# Design review: an antibody Fv against Alba

Alba is a DNA- and RNA-binding protein from archaea. The site considered here spans a largely hydrophobic helix face and the charged end of a neighbouring helix, with the loop that follows it.

Target sequence: MTDTPIRNQQHNEKFKSETNEIFIGNKPFMKYVVASLMQLQKQENKEAVIKARGKFISRAVDIAEVTKKKLKETDNLELKEEIKIGTDSFKNTEGKDINVSTIDILLRKQ

Starting Fv: VH: QVQLQESGPGLVKPSETLSLTCTVSGFSVSSYAGHWVRQAPGKGLEWLGVILTSGSTSYNTPFTSRLTISVDTSKNQFSLKLSSVTAADTAVYYCARATFLLFAHWGQGTLVTVSS VL: EIVLTQSPDFQSVTPKEKVTITCRASQSVYGLLHWYQQKPDQSPKLLIKHASTLVSGIPSRFSGSGSGTDFTLTINSLEAEDAATYYCQQLLFFTSTFGQGTKLEIK

Predicted starting complex, target first:
């Protein structure tokens, strides 16, 4: 049984430059790292938020760690991180209620 | 204001070592990755290598046996040494600073001629 | 190694015309493709960063587009001062490559 929402759920649709949130899904790993770096390079942004659900949570952690390493090595920039966990509820393709774990990883410039 | 300036001998004999220094101001060499790029007369830009904030280096493959990039934090400089030069190493040499995966600042460049 | 291939290598252009230069990467560089202008005896000057972001102080006739492997630099209404050589560049993993360059001349 798939836990994919019935409709209107597209993790990758949320890479728009108008938000500092990066929603992790099935795209190539480096795409998310690059998106995070591009948000952090903007002078007006104090943070980038890496967000994931369920099976993508471990991937979100990996993306955050690689992003931190790259900025340390190129800019000697140390990012402060805060982690928030939670639960989302939705209906699956069969109409059943599903609860799924979530993570928000906040990467902040100091 | 951020500035980078290359310096070193303009003429180097074949088989000797080409040695250049990039003197920087407006930032610390320990805070940003430093890059070297060259351009042979009439040719395109060629990336040579980088020294990262950790002191780690990475070199373009053709140069791995001949190239050394180093940093001197006390003088706010990073340097290039290219050994066993030939006429093919005649070029304008640039240093550059990377930020967020971008070469935002370049030196003016210095011509090095390899000739007897 | 990521290879960047520009097209064309050379173009002779009449002022006021639209110019399109392409850069193709051998593997995805995502949005991390930059465009430089270089005039004789000068260091390269950054025009476009991150595929499409115009650098402050660069005339609005310059624009960039593309993502992944295929990128385009466009000059709308070429000016005489735009005669130069143009390079694309990527810096994805601590290493960098440049395209071979595109030389624009005025007819």
């Amino acid at each position: 049984m798939t836990d994919t929402p019935i409709r209107n759920q597209q993790h990758n649709e949320k890479f728009k430059s108008e938000t500092n949130e990066i929603f992790i899904g099935n795209k190539p790993f480096m795409k998310y790292v690059v998106a995070s770096l591009m948000q952090l390079q903007k002078q007006e942004n104090k943070e980038a938020v890496i967000k994931a659900r369920g099976k993508f949570i471990s991937r979100a952690v990996d993306i955050a760690e690689v992003t931190k390493k790259k900025l340390k090595e190129t800019d000697n920039l140390e990012l402060k991180e805060e982690i928030k966990i939670g639960t989302d509820s939705f209906k699956n393709t069969e109409g059943k209620d599903i609860n799924v774990s979530t993570i928000d990883i906040l990467l902040r410039k100091q | 204001q951020v500035q980078l300036q290359e310096s070193g001998p303009g003429l180097v004999k074949p088989s000797e070592t080409l040695s250049l220094t990039c003197t920087v101001s407006g930032f610390s060499v320990s805070s940003y990755a430093g890059h070297w790029v060259r351009q042979a007369p009439g040719k395109g830009l060629e990336w040579l290598g980088v020294i990262l904030t950790s002191g780690s280096t990475s070199y373009n493959t053709p140069f791995t046996s001949r190239l050394t990039i180093s940093v001197d934090t006390s003088k706010n400089q990073f340097s290039l040494k290219l050994s066993s030069v030939t006429a093919a190493d005649t070029a304008v040499y640039y240093c550059a600073r990377a930020t967020f995966l971008l070469f935002a600042h370049w030196g003016q460049g210095t011509l090095v001629t390899v000739s007897s | 190694e990521i290879v960047l291939t520009q097209s064309p290598d050379f173009q002779s252009v009449t002022p006021k015309e639209k110019v399109t230069i392409t850069c193709r990467a051998s593997q995805s560089v995502y949005g991390l493709l930059h465009w430089y202008q270089q005039k004789p005896d000068q260091s390269p000057k950054l025009l476009i960063k991150h595929a499409s972001t115009l650098v402050s102080g660069i005339p609005s006739r310059f624009s960039g587009s593309g993502s992944g492997t295929d990128f385009t630099l466009t000059i709308n209404s070429l000016e005489a001062e735009d005669a130069a050589t143009y390079y694309c560049q990527q810096l994805l993993f601590f290493t960098s490559t440049f395209g071979q360059g595109t030389k624009l001349e005025i007819k």

All structures and binding outcomes below were computed rather than measured, so however plausible, they remain predictions. Numbering is sequential along each chain, not by an antibody scheme. Binder residues are marked VH or VL, and unmarked residues are Alba's.

At the start, VL covered the helix face from Met30 to Gln41, while CDR-H1 and CDR-H2 held the stretch from Lys72 to Asn76. VH Phe100 reached both helices.

## The helix face and the surroundings of Glu73

In trial 1, the VH Leu52Glu/VL Tyr30Trp/VL Leu32Trp variant was predicted to be a far worse binder than its parent, the starting Fv. VH Leu52 had rested against Glu73, where a glutamate would probably be repelled. In CDR-L1, VL Tyr30 had covered Met30, Lys31 and Val34, and VL Leu32 had met Val34, so tryptophans may have crowded the helix. The variant could not be placed reliably, leaving both explanations tentative.

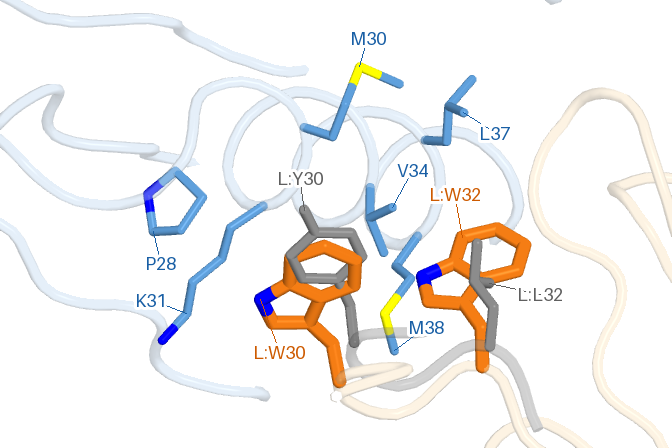
VL Tyr30Trp and VL Leu32Trp near Met30, Lys31 and Val34, with old side chains gray, new ones orange and target residues blue. These views use one predicted model apiece and draw its polar contacts as dashes; some don't hold up in repeat predictions, and the text doesn't count them.

Trial 2 evaluated VH Tyr32Glu/VH Leu101Asn/VL Lys49Glu, and predicted binding was far looser than the parent's. VH Tyr32 had lain against Asp75, VH Leu101 had grazed Leu37 and Thr74, and the framework residue VL Lys49 had just reached Gln41. No dependable complex emerged. Replacing an aromatic ring with an acid beside Asp75 was a plausible liability, though it was not tested alone.

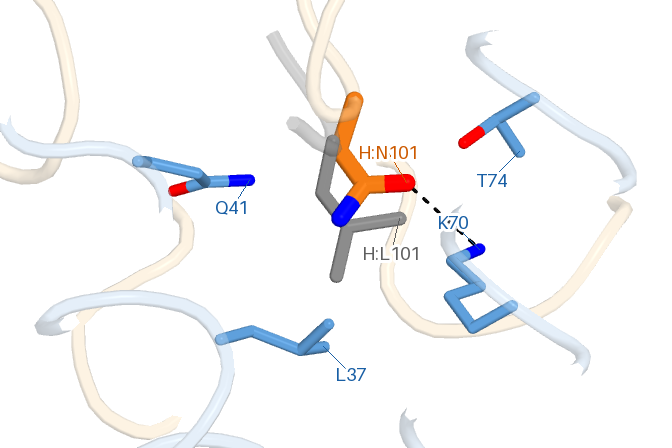
VH Leu101Asn with Leu37, Gln41, Lys70 and Thr74.

With VH Leu52Thr/VH Ser54Lys/VH Leu101Gly installed in trial 3, the binder was expected to prove far inferior. The parent had flanked Glu73 with VH Leu52 and a hydrogen bond from VH Ser54, but the variant's contacts were too uncertain to read. Threonine offered less nonpolar surface, and glycine may have loosened CDR-H3 while vacating the space near Leu37 and Thr74.

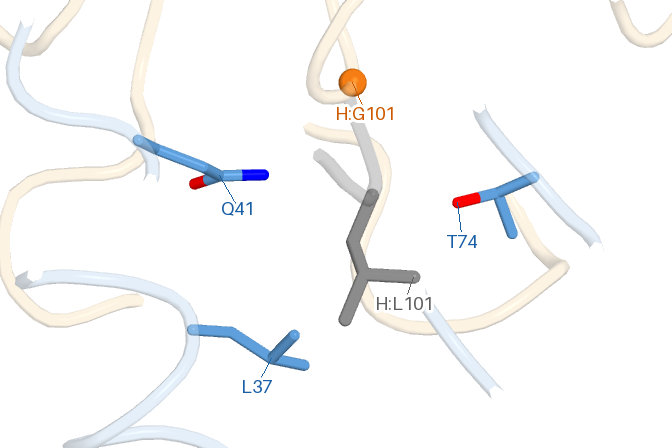
VH Leu101Gly with Leu37, Gln41 and Thr74.

The VH Thr53Ile/VL Lys49Asn/VL Phe93Asn variant of trial 4 looked like a worse binder in the prediction. VH Ile53 kept the main-chain bond to Glu73 and lay along Glu73 to Asn76, but lacked the hydroxyl that had bonded to the backbone of Lys72 and Glu73. VL Asn93 only brushed Met30, which the phenylalanine had covered. New hydrogen bonds, from VL Asn49 and VL His50 to Gln41 and from the VH Ser54 backbone to Glu73, apparently did not compensate.

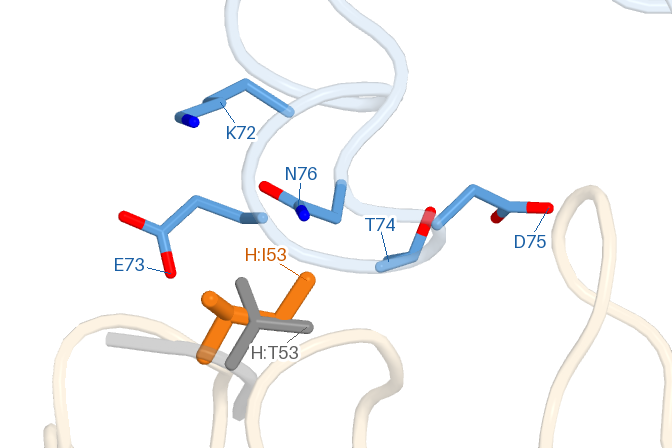
VH Thr53Ile beside the target stretch from Lys72 to Asn76.

Trial 5 tested VH Leu101Ile/VL Leu32Ile, which gave a far looser predicted binder. The leucines had sat near Leu37 and Thr74 and against Val34, respectively. Isoleucine branches closer to the backbone, so shape may have mattered at one or both positions, but there was no trustworthy model to confirm it.

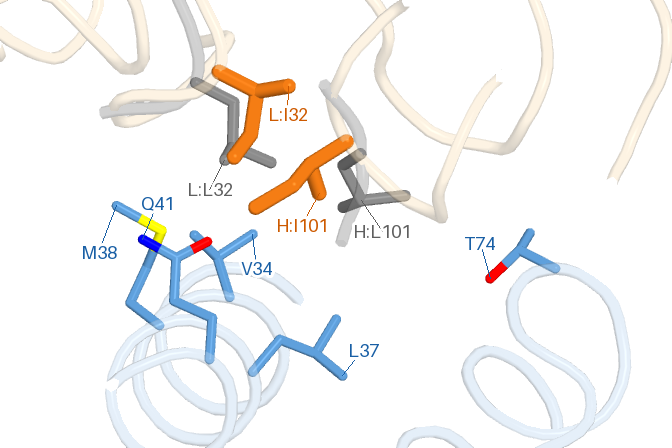
VH Leu101Ile and VL Leu32Ile with Val34, Leu37, Met38 and Thr74.

Carrying VH Ala33Asn/VL Leu32Trp, the trial 6 binder was computed to be far inferior. VH Ala33 had formed a main-chain hydrogen bond with Thr74, a close approach that probably left little room for a larger residue. Tryptophan again added bulk opposite Val34. With no settled binding arrangement, neither mutation could be singled out.

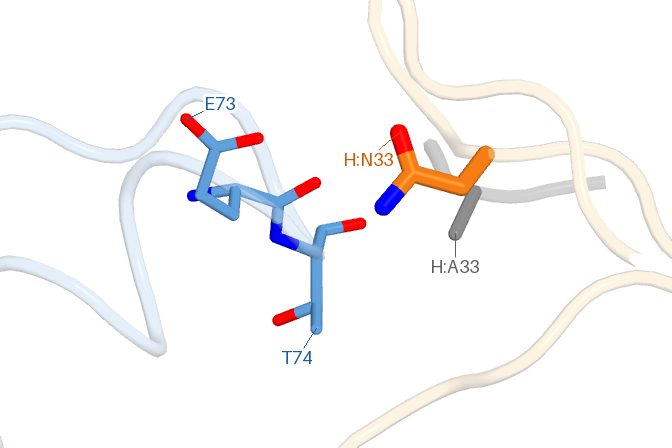
VH Ala33Asn near Glu73 and Thr74, with the variant overlaid on the parent's pose.

## The polar patch from Lys70 to Asp75

In trial 7, the VH Ser54Arg/VL Phe94Tyr variant was modelled as neither a better nor a worse binder than the parent, still the starting Fv. In CDR-L3, VL Phe94 had lain against Lys70, Glu73 and Thr74, and tyrosine added hydrogen bonds to Lys70 and Glu73 while easing away from Thr74. VH Phe100 also gained Leu37 and Leu77. However, VH Arg54 lost the serine's bond to Glu73 and found no lasting partner, so gains and losses may have cancelled.

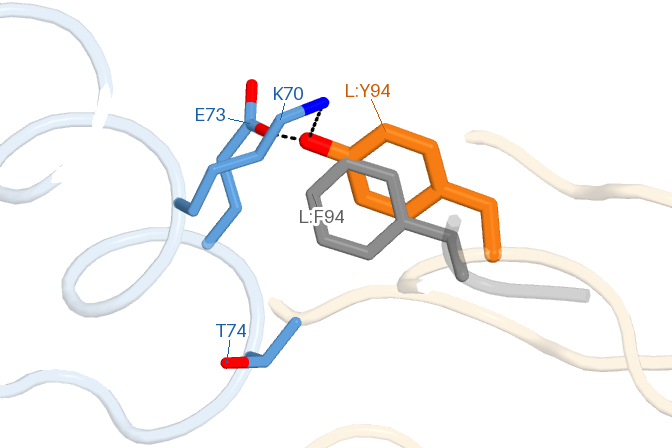
VL Phe94Tyr with Lys70, Glu73 and Thr74.

Trial 8 evaluated VH Leu52Ile/VH Leu101Gln/VL Phe94Tyr, and the result was a tighter predicted binder that became the parent. Where leucine had made only glancing contact, VH Gln101 settled against Leu37 and hydrogen-bonded to Thr74 and Asp75. VL Tyr94 again bonded to Lys70 and Glu73, and VH Ile52 stayed against Glu73. Elsewhere, CDR-H1 gained contact with Asn76, VH Phe100 exchanged Leu71 for Leu37, and the bonds from VH Ala33 to Thr74 and VH Thr53 to Lys72 were lost.

Glutamine and tyrosine both pair a nonpolar body with a polar tip, which plausibly suited this boundary between hydrophobic and charged surface. The gain nevertheless belonged to the three mutations together.

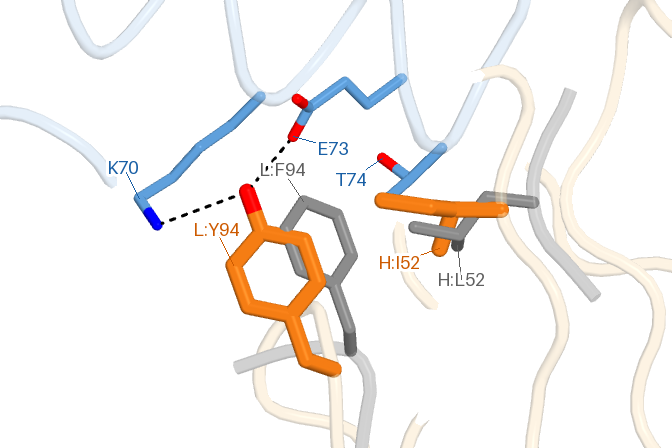
VL Phe94Tyr and VH Leu52Ile with Lys70, Glu73 and Thr74.

With VH Ser54Lys/VH Ala98Asn/VL Leu92Met added in trial 9, the binder was expected to be about equivalent to the new parent, and it was not kept. VH Lys54 formed a salt bridge with Glu73 but approached the like-charged Lys69. VH Asn98 bonded to Asp75 and the Thr74 backbone, which alanine had hardly reached, and VL position 92 shifted its light contact from Val34 to Met30. VH Ala33 regained its Thr74 bond and VH Phe100 regained Leu71, yet the bonds from VH Gln101 to Asp75 and VL Tyr94 to Lys70 disappeared. Polar contacts seemed largely to have been traded.

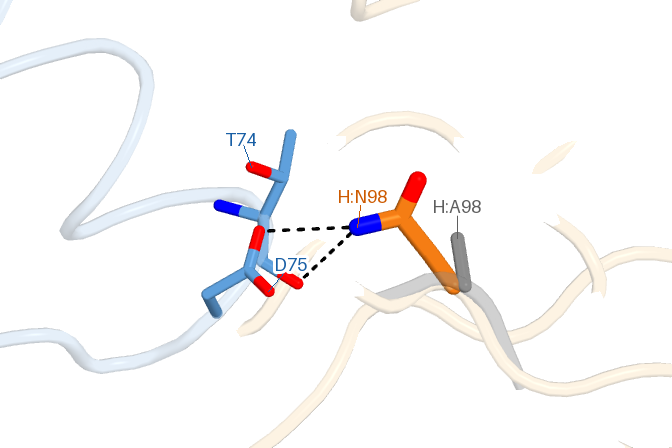
VH Ala98Asn with Thr74 and Asp75.

The VH Ala33Leu/VH Ala98Arg variant of trial 10 looked like a far worse binder in the model. Both larger side chains lay against Thr74, and VH Phe100 moved from Leu37 to Leu71. Meanwhile VH Tyr32 lost Asn76 and VH Ile52 lost Glu73. Bulk in place of the alanines may have displaced the surrounding loops.

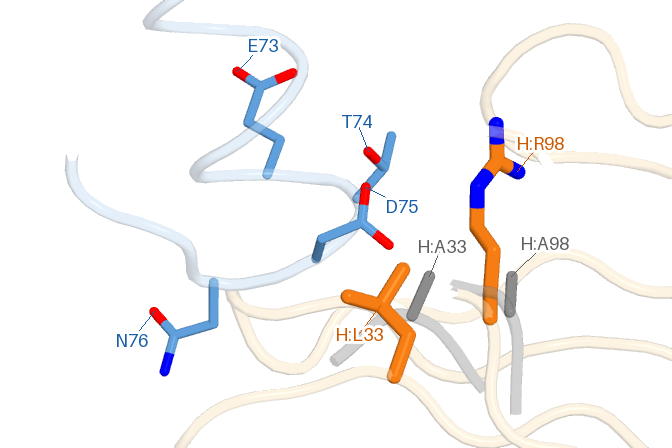
VH Ala33Leu and VH Ala98Arg with Glu73, Thr74, Asp75 and Asn76.

## The CDR-L1 and CDR-H2 flanks

Trial 11 examined VL Tyr30Gly/VL Leu32Phe, and computed binding was far looser than the parent's. Glycine removed the ring that had covered Met30, Lys31 and Val34, while phenylalanine enlarged the neighbouring residue facing Val34. The complex could not be modelled with confidence, so lost coverage and crowding both remained possible causes.

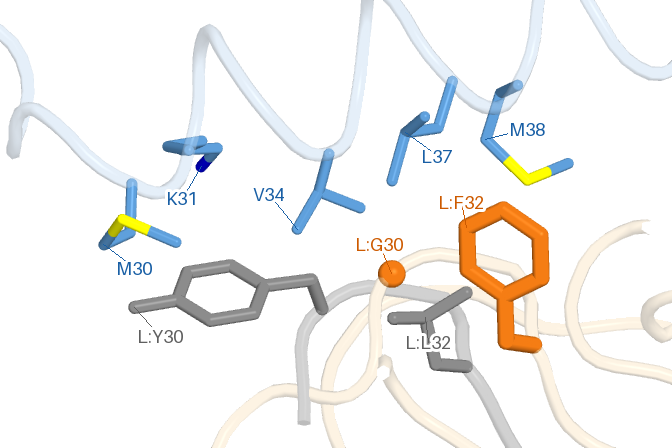
VL Leu32Phe and VL Tyr30Gly with Met30, Lys31, Val34 and Met38.

With VH Ser54Lys/VH Leu102Ser installed in trial 12, the binder was predicted to prove superior, and both mutations were carried forward. Neither position held a persistent target contact before or after. VH Ala33 recovered its main-chain bond to Thr74 and VH Phe100 recovered Leu71, while VH Tyr32 lost Asn76 and the bonds from VH Gln101 to Asp75 and VL Tyr94 to Lys70 lapsed. The same shifts had accompanied the neutral trial 9, so the contacts did not explain the gain.

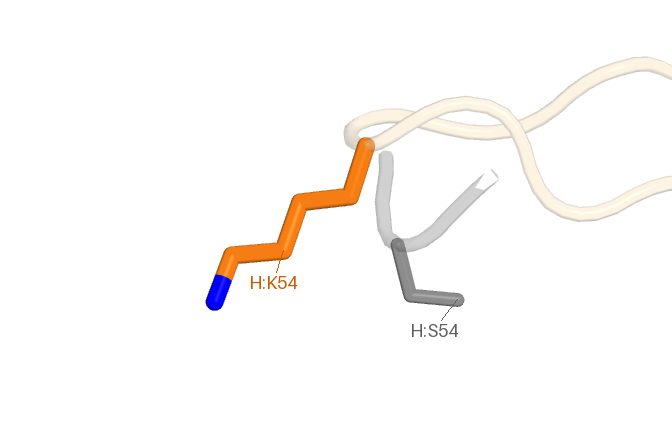
VH Ser54Lys, with no target residue near enough to be drawn.

In trial 13, the VH Ile52Ser/VH Thr99Ser variant was modelled as a far worse binder than this parent. VH Ile52 had pressed against Glu73, whereas VH Thr99 had only skimmed Asp75. No reliable placement was found. Losing the nonpolar support for Glu73 was a reasonable suspect, although a change in CDR-H3 shape could not be excluded.

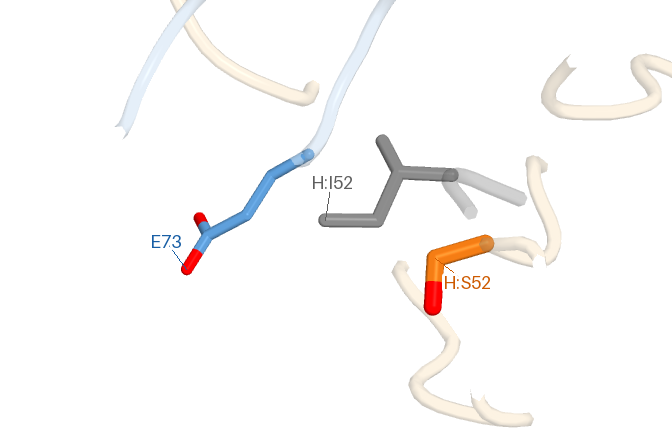
VH Ile52Ser beside Glu73.

Trial 14 evaluated VH Ile52Thr/VH Thr99Ser/VH Ser102Ile, giving a looser predicted binder. VH Thr52 kept only marginal contact with Glu73, although VH Lys54 moved against that residue. VH Ser99 still skimmed Asp75, VH Ile102 just reached Gln41, and VH Ser31 lost its packing against Asn76. This again suggested a need for a larger aliphatic residue at VH position 52, but trials 13 and 14 also shared VH Thr99Ser.

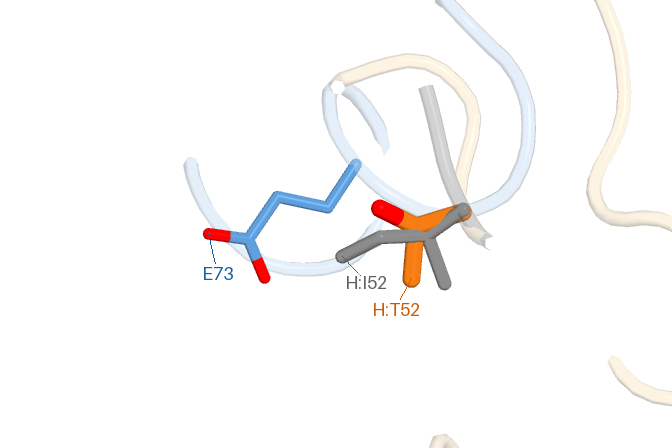
VH Ile52Thr beside Glu73.

## The patch between the helices and its borders

With VH Thr53Lys/VH Phe100Lys/VL Tyr94Glu in place for trial 15, the binder was expected to be far inferior. In the parent, VH Phe100 had nestled among Leu37, Leu40, Gln41, Leu71 and Leu77, a mostly hydrophobic setting ill suited to a charge. The other mutations removed the VH Thr53 hydroxyl from the Lys72 and Glu73 backbone and put an acid where VL Tyr94 had bonded to Glu73. Any of these could have contributed, and no credible complex was obtained.

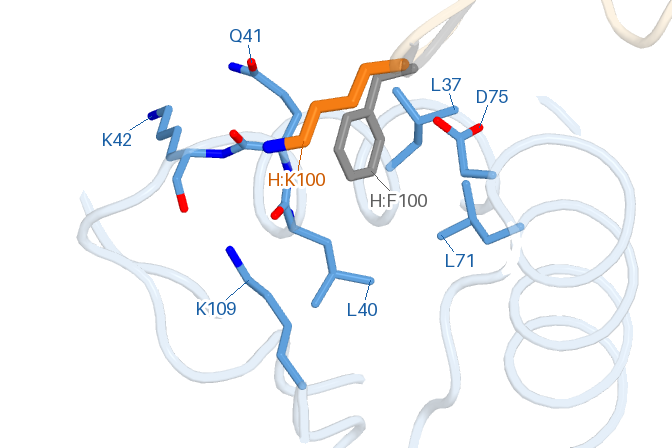
VH Phe100Lys among Leu37, Leu40, Gln41 and Leu71, with the variant overlaid on the parent's pose.

The VH Thr53Asn/VH Ala98Asn/VL Tyr30Asp variant of trial 16 was predicted to be a worse binder. VH Asn53 still touched Glu73 but lost the threonine's hydrogen bonds to the target backbone. VL Asp30 formed a salt bridge with Lys31 and retained Val34 while giving up Met30. VH Asn98 bonded to Asp75, VL His50 bonded to Gln41 and VH Tyr32 reached Asn76, but VH Phe100 lost Leu37 and VL His50 lost Met38. The new polar contacts apparently could not replace backbone bonding and hydrophobic coverage.

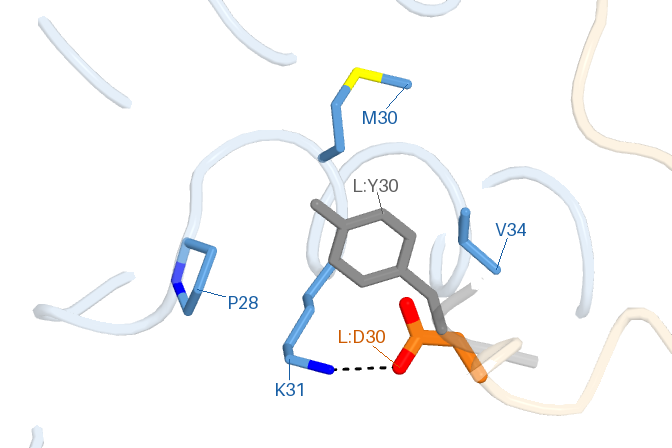
VL Tyr30Asp with Pro28, Met30, Lys31 and Val34.

Trial 17 tested VH Ala33Gln/VH Thr99Glu/VL His50Trp, and modelled binding was far looser than the parent's. Glutamine added bulk where VH Ala33 had approached Thr74, glutamate brought negative charge toward Asp75, and tryptophan enlarged the CDR-L2 residue that had lain against Met38 and Gln41. Crowding and repulsion were only inferences, because the variant's position on Alba remained unresolved.

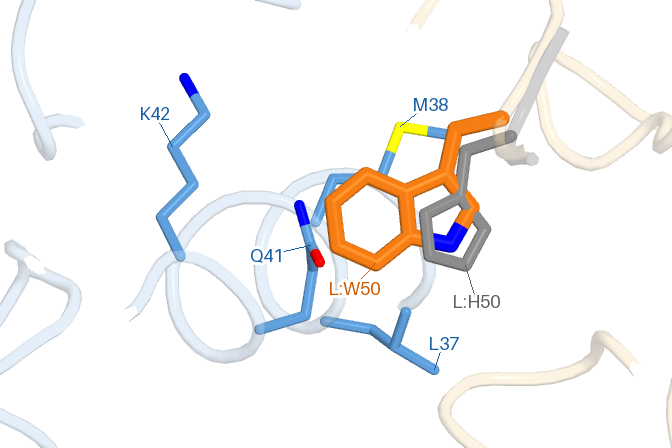
VL His50Trp near Leu37, Met38, Gln41 and Lys42, with the variant overlaid on the parent's pose.

## The interface as a whole

The best design came from trial 12 and carried VH Leu52Ile/VH Ser54Lys/VH Leu101Gln/VH Leu102Ser/VL Phe94Tyr. It was predicted to bind far better than the starting Fv, with a confidently modelled interface.

Final Fv: VH: QVQLQESGPGLVKPSETLSLTCTVSGFSVSSYAGHWVRQAPGKGLEWLGVIITKGSTSYNTPFTSRLTISVDTSKNQFSLKLSSVTAADTAVYYCARATFQSFAHWGQGTLVTVSS VL: EIVLTQSPDFQSVTPKEKVTITCRASQSVYGLLHWYQQKPDQSPKLLIKHASTLVSGIPSRFSGSGSGTDFTLTINSLEAEDAATYYCQQLLFYTSTFGQGTKLEIK

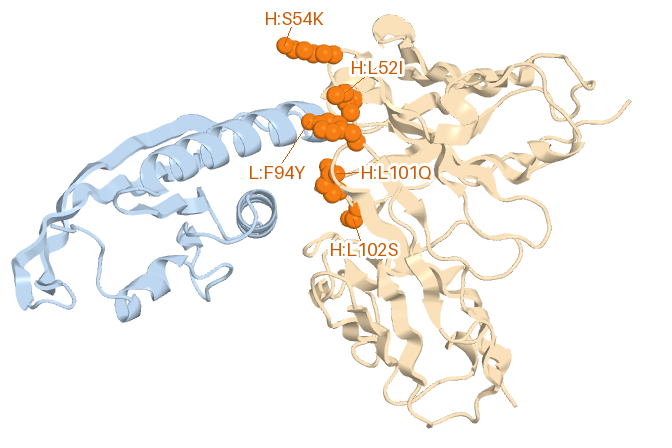
The final complex, with Alba pale blue, the Fv pale orange and the side chains that differ from the start as orange spheres.

On Alba's hydrophobic surface, the predictions favored keeping VH Phe100 between the helices and VL Phe93 against Met30, Val33, Leu37 and Lys70. VL Tyr30 and VL Leu32 covered Val34, while VL His50 met Met38 and Gln41, and VL Lys49 bonded to Gln41.

On the polar side, they favored a small VH Ala33 and a hydroxyl-bearing VH Thr53 against the target backbone, with VH Ser31 bonding to Asn76. The preferred combination also placed an aliphatic VH Ile52 against Glu73 and the neutral hydrogen-bonding tips of VH Gln101 and VL Tyr94 at Thr74 and Glu73, respectively. VH position 54 tolerated basic residues.

The predictions disfavored designs with acids facing Glu73 or Asp75, a charge replacing VH Phe100, larger residues at VH position 33, small polar residues at VH position 52, or substitutes for VH Thr53, VL Tyr30 or VL Leu32. Added hydrogen bonds and salt bridges were not enough by themselves. Because every trial combined mutations, each of these position-level preferences remains an inference.